The target was a WGR domain-containing protein from Oxalobacteraceae: MIDPTDSVTRFIPHPVRLDFVSATRTYSIALDRDLFDQWTVTRSWARKENNLRGKRITHVDSFEAGMAMVQAIARVREKRGYQPA

The starting nanobody, numbered sequentially rather than by an antibody scheme, was: EVQLVESGGGVVQPGRSLRLSCAASGFNLFFDFTHWVRQAPGKGLEWIGNIFSSSYINYNPSLKSLVTISRDDSTNTLYLQMNSLRAEDTAIYYCAKADKFPGLEISVSGLDYWGKGTLVTVSS

This is the structural model for those sequences.
Amino acid sequence: MIDPTDSVTRFIPHPVRLDFVSATRTYSIALDRDLFDQWTVTRSWARKENNLRGKRITHVDSFEAGMAMVQAIARVREKRGYQPA
Amino acid sequence: EVQLVESGGGVVQPGRSLRLSCAASGFNLFFDFTHWVRQAPGKGLEWIGNIFSSSYINYNPSLKSLVTISRDDSTNTLYLQMNSLRAEDTAIYYCAKADKFPGLEISVSGLDYWGKGTLVTVSS
């Protein structure tokens, strides 16, 4: 029994961070505000063997857009066999 | 297939604590938002909180001091810890999930998968 008038709760967005690991790599995703108060998604990865690293920063128009991107990226990592760190 | 099974309900005395469990299957809790919701007798559904990974947890402000949401990724199990229980906390407690991010305004109408619930009765 679901009624759209039952409860509605709003909350203030706050940063999110996901960390993953595979046999050979680490990977992280963060959604946070930058110094210009813009929401950004930062992806970071490293090879465990030689610590070769990469980073990618993507500006997003809203927290909601950022969370959608975080979830999409996280689902790709799941399909590739990464586990939560 | 997505399944959510709540457990840990029962009769408890006022002032006591209780931990509820939600066993999830068919999806990995880490990669999705999962929620606790309750319904007191004769009342509407009340959202308690949600969790996305171990680092992003949100609570209904009116319940924040009374509850803690956690999960165990190794067993794919969501938990609700309730403290200092009162008679008004008597309710059926559900865990639930949506297929997509629910946004900044949480409404129970956006939750697509529900468990059957577990009854908590706070009574002397």

All structures, and all verdicts on whether a mutation strengthened, weakened or maintained binding, were computed rather than measured.

The first design was D32Y+F33T, in CDR1, where D32 had formed a salt bridge with target R75 and F33 had rested on target M67 and Q71. Predicted binding was about the same, so the starting design was retained. Y32 lay against R75, while T33 found no steady partner. Either the old contacts were dispensable or the tyrosine made up for them.

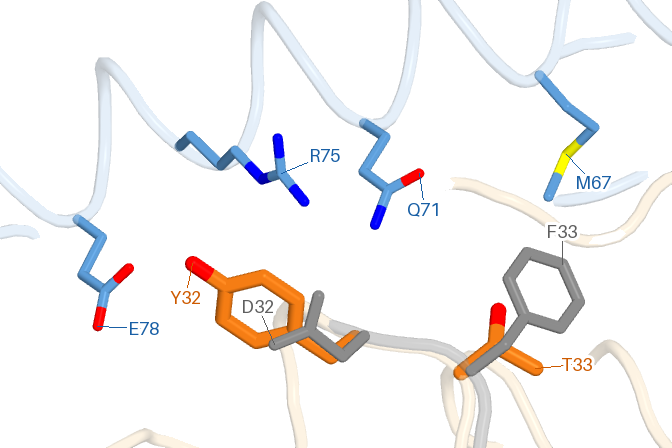
D32Y+F33T near target M67, Q71 and R75, with old side chains gray, new ones orange and target residues blue. The close-ups each come from a single predicted structure, whose polar contacts are dashed; the text counts only contacts that most of the models share.

N58Q lengthened a CDR2 side chain that had touched target F11 and hydrogen-bonded to target H14. The modelled interface neither improved nor deteriorated, and the mutation was not kept. Q58 leaned on target I12, whose backbone gained a hydrogen bond from binder Y56, probably an even trade.

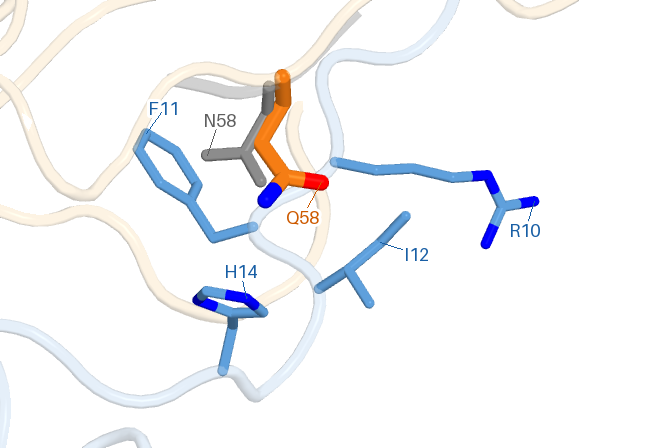
N58Q beside target F11, I12 and H14.

Y56I+I106N altered two loops. Y56 in CDR2 had nestled against target H14, V16 and F63, while I106 in CDR3 had paired backbones with target T9 and touched F11. This was a poorer predicted binder. It could not be placed reliably on the target, so lost hydrophobic packing at either position was only a plausible explanation.

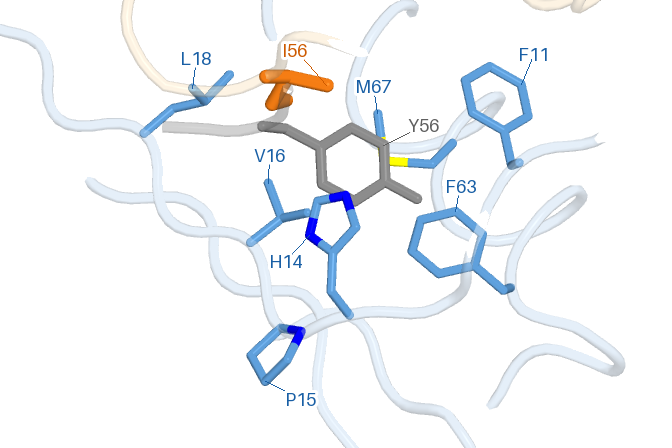
Y56I among target H14, V16 and F63.

F30V shrank a CDR1 residue whose ring had reached target L18, F20 and P84. The modelled interface improved, making this the best design so far. V30 kept only P84, but binder F31 now also reached that proline, binder D32 hydrogen-bonded to target Q71, and binder F33 met target F11. The smaller residue may have let the loops settle differently, although some CDR2 contacts were given up.

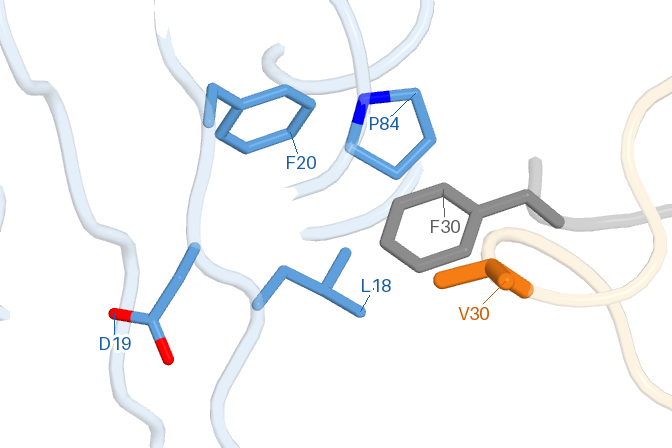
F30V next to target L18, F20 and P84.

Onto this V30 background came Y56F+S109D. Here Y56 had contacted target F11, P13, H14, V16 and F63 and hydrogen-bonded to the I12 backbone, whereas S109 in CDR3 had no regular partner. The pair was predicted to destabilize the complex. F56 lost the hydrogen bond and P13, and D109 engaged nothing. The missing hydroxyl was a suspect, but this design could not separate the two mutations.

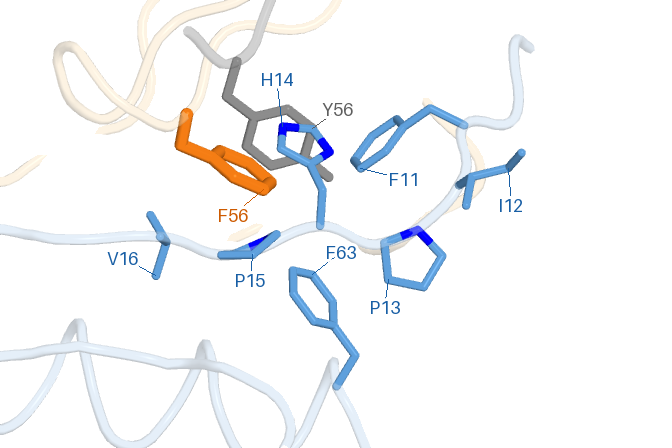
Y56F against the target's F11 to V16 stretch and F63.

N58V+E105L+I106M replaced two binder residues touching target F11, N58 and I106, along with E105, which had formed a salt bridge with target R10. By the model, this design was far less likely to bind. No dependable arrangement of the complex emerged. Leucine could not have kept the salt bridge, though its share of the damage was unknown.

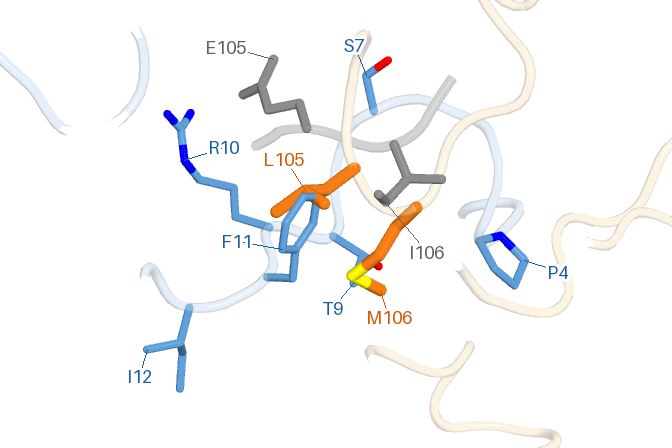
E105L+I106M, laid onto the earlier design's pose, near target T9, R10 and F11.

In D32N+Y56H, the aspartate had been hydrogen-bonded to target Q71, and the tyrosine had covered the target patch around H14, V16 and F63. The result was a much poorer predicted binder, with no trustworthy geometry to inspect. The smaller, more polar histidine may have suited that largely hydrophobic patch badly, but D32N could also have contributed.

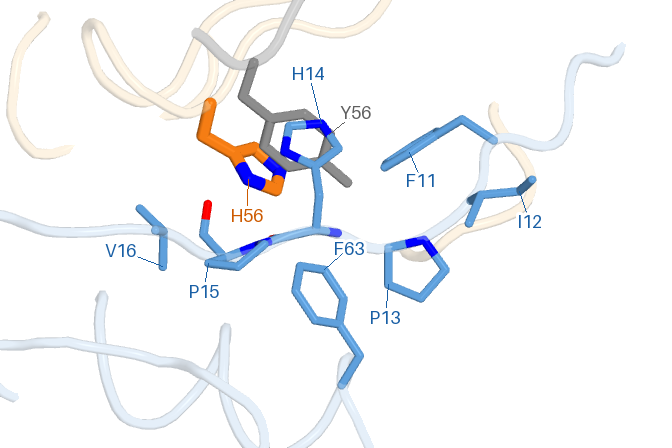
Y56H with target F11, H14, V16 and F63.

N28T+D32N stayed within CDR1, where N28 had grazed target E78 and P84 and D32 had bonded to target Q71. The modelled interface deteriorated. T28 only brushed E78, N32 turned to target R75, and binder S55 and Y56 lost their hydrogen bonds to target H14 and I12. A shift in seating might have been responsible, though neither mutation was tested alone.

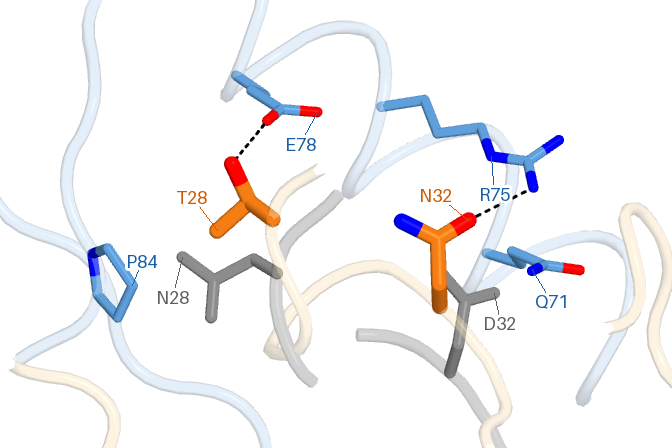
N28T+D32N near target Q71, R75, E78 and P84.

S107K put a long, positive side chain in CDR3, where serine had only skimmed target S7. It was predicted to destabilize the complex. K107 reached target V8, but binder F33 and Y56 came away from target F11, and binder S55 lost its bond to target H14. In this setting, the new contact apparently did not repay those losses.

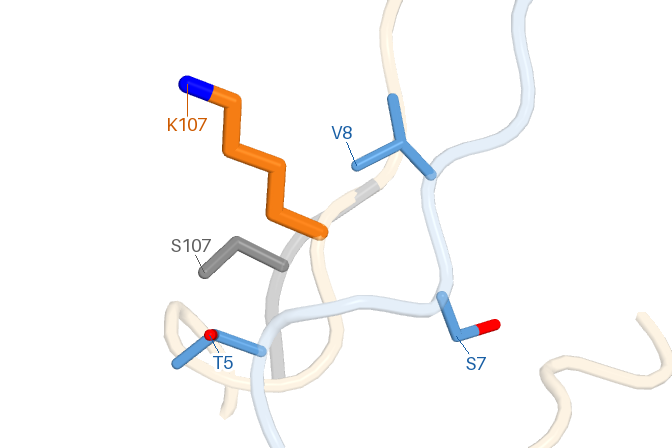
S107K beside target T5, S7 and V8.

Y56F alone removed the hydroxyl that had bonded to the backbone of target I12. This design was less likely to bind, by the model. The ring still met target F11, H14, V16 and F63, but the hydrogen bond and the P13 contact were gone, suggesting that the hydroxyl was useful when it could reach that backbone.

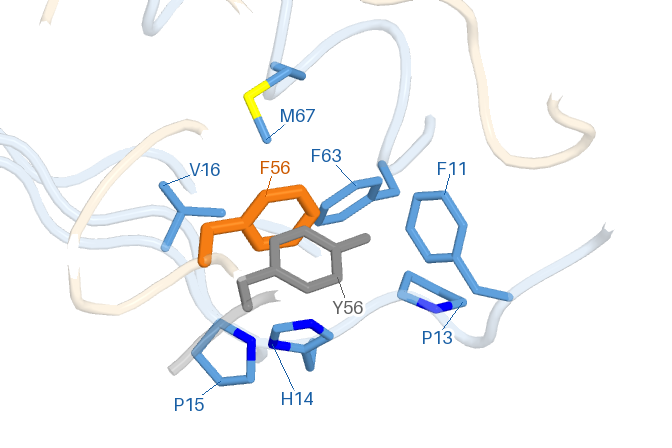
Y56F among target F11, P13, H14, V16 and F63.

E105N neutralized the CDR3 glutamate that had paired with target R10. The modelled interface deteriorated. N105 still lay against the arginine but could form no salt bridge. That was the simplest explanation, although binder contacts with target F11 and H14 also slipped.

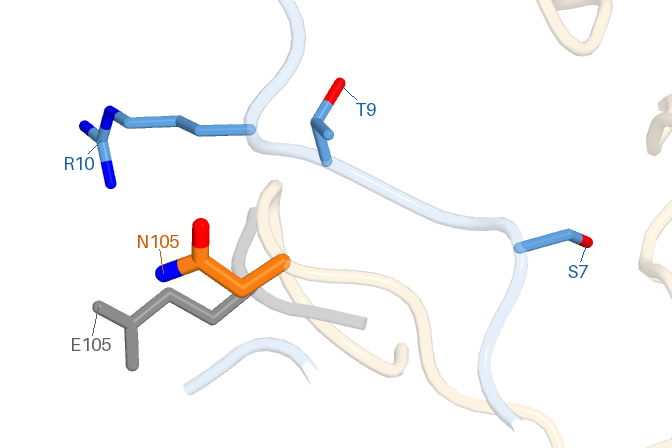
E105N near target S7, T9 and R10.

D32V+I106H exchanged the binder's hydrogen-bonding partner for target Q71 and the isoleucine lying along target T9 and F11. Together they were predicted to destabilize the complex severely, and the nanobody's placement was too uncertain to read contacts. Every replacement of I106 had now accompanied a loss, hinting that isoleucine suited F11, but it had never been changed alone.

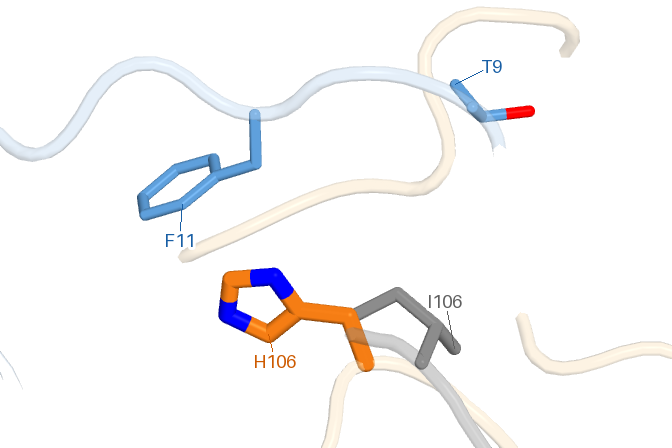
I106H next to target T9 and F11.

S109D by itself added a negative charge at a CDR3 position with no lasting target contact. It gave a poorer predicted binder. D109 likewise found no partner, while binder F33 lost target F11 and binder Y56 lost target P13. Contacts at the mutated site did not explain the result.

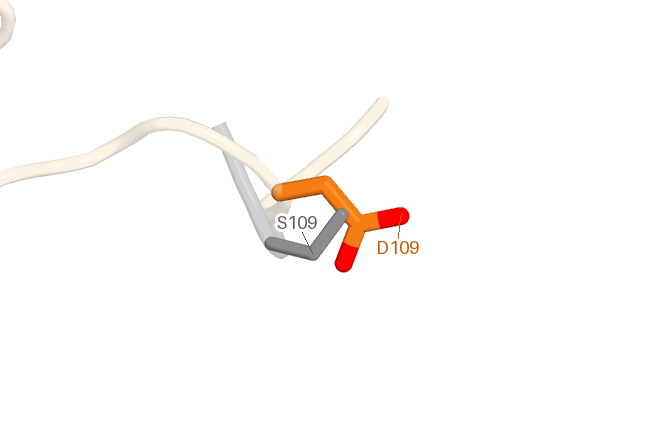
S109D, with no target residue close enough to be drawn.

V30F+E105S restored the ring where valine had touched only target P84, and removed the glutamate paired with target R10. By the model, it was less likely to bind than the best design so far. F30 regained target L18 and F20, while S105 merely brushed target V8, T9 and R10. Both mutations may have cost something, since one undid an earlier gain and the other broke the salt bridge.

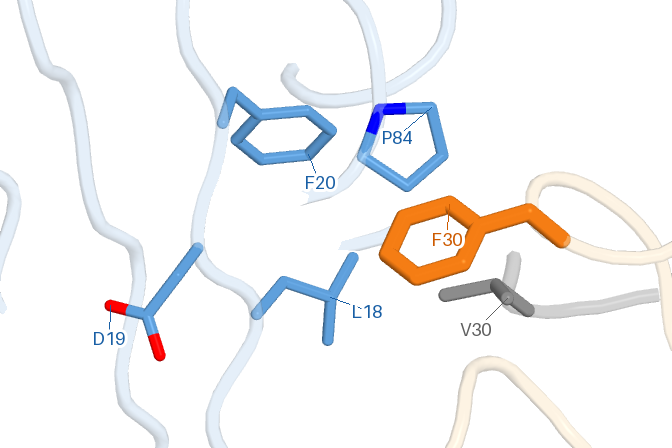
V30F beside target L18, F20 and P84.

V30F+S53G made the same reversal beside target P84 and removed a CDR2 serine side chain that had no steady partner. The modelled interface improved, and this became the best design so far. F30 again covered target L18, F20 and P84, G53 lightly touched target R17 and L18, and binder S54 gained a backbone-to-backbone hydrogen bond with R17. Because this design differed from the start only by S53G, the glycine accounted for its advantage over the start. Its small size and flexibility probably let CDR2 align with the target strand.

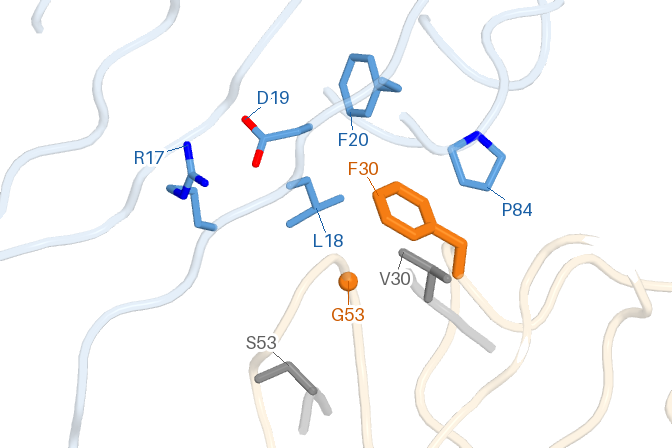
V30F+S53G along target R17 to F20 and P84.

Y56F+S107K+S109D was built on the G53 design. There Y56 had contacted target H14, P15, V16, F63 and M67 without a hydrogen bond, and both serines had hydrogen-bonded to target D6. The combination was a better predicted binder and was kept. F56 picked up target F11, K107 lay against target I2 and V8, and D109 touched I2 and bonded to its backbone. Framework L45 engaged target D6, while binder E105 lost its salt bridge to target R10. Each mutation had been unfavorable alone on the V30 background. Perhaps the hydroxyl was now expendable and the CDR3 pair jointly engaged the target's N-terminus, but their contributions were not separated.

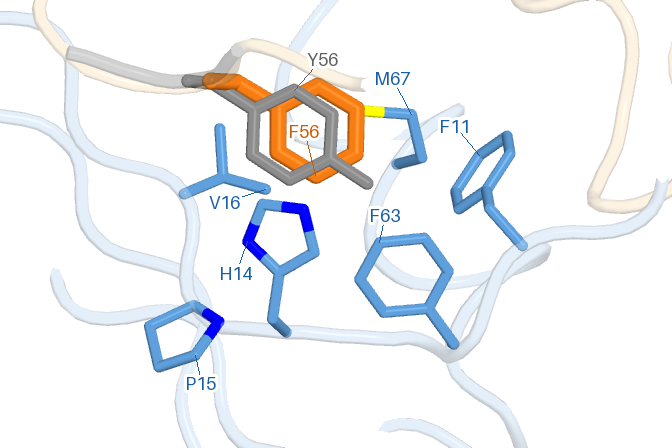
Y56F among target F11, H14, V16, F63 and M67.

The best design overall carried S53G+Y56F+S107K+S109D and was a far better predicted binder than the start: EVQLVESGGGVVQPGRSLRLSCAASGFNLFFDFTHWVRQAPGKGLEWIGNIFGSSFINYNPSLKSLVTISRDDSTNTLYLQMNSLRAEDTAIYYCAKADKFPGLEIKVDGLDYWGKGTLVTVSS

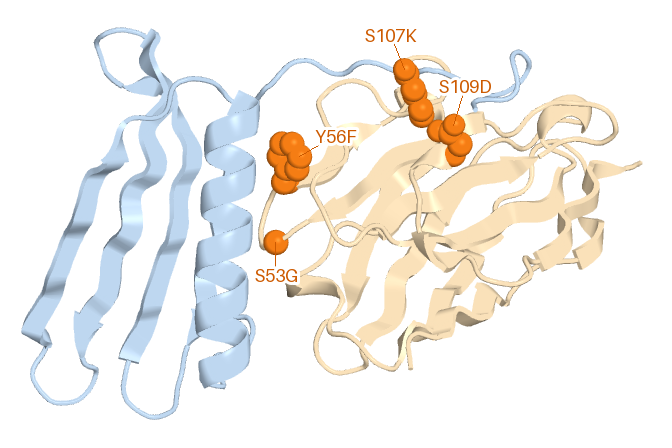
The whole final complex, with the target pale blue, the binder pale orange and side chains that differ from the start as orange spheres.

Taken together, the predictions favored aromatic side chains across the target's hydrophobic strand and helix surfaces. Binder F30 and F31 flanked target F20, binder F52 covered target V16, L18 and M67, and binder F56 and F101 shared target F11 and F63 with binder L104. Valine also served at position 30. They also favored backbone pairing, with glycine at binder position 53 apparently letting S54 meet target R17, and binder L104 and I106 running along target F11 and T9.

Other preferences depended on context. Binder position 56 favored tyrosine when its hydroxyl reached target I12, and accepted phenylalanine in the final combination. Binder K107 and D109 were favored only together, alongside G53 and F56. Binder D32 paired with target R75 but could be replaced in one double mutant, and the salt bridge from binder E105 seemed useful until CDR3 found other contacts. The predictions argued against neutralizing E105 without such compensation and, less firmly because the evidence came from combined mutations, against replacing I106 or putting isoleucine or histidine at position 56.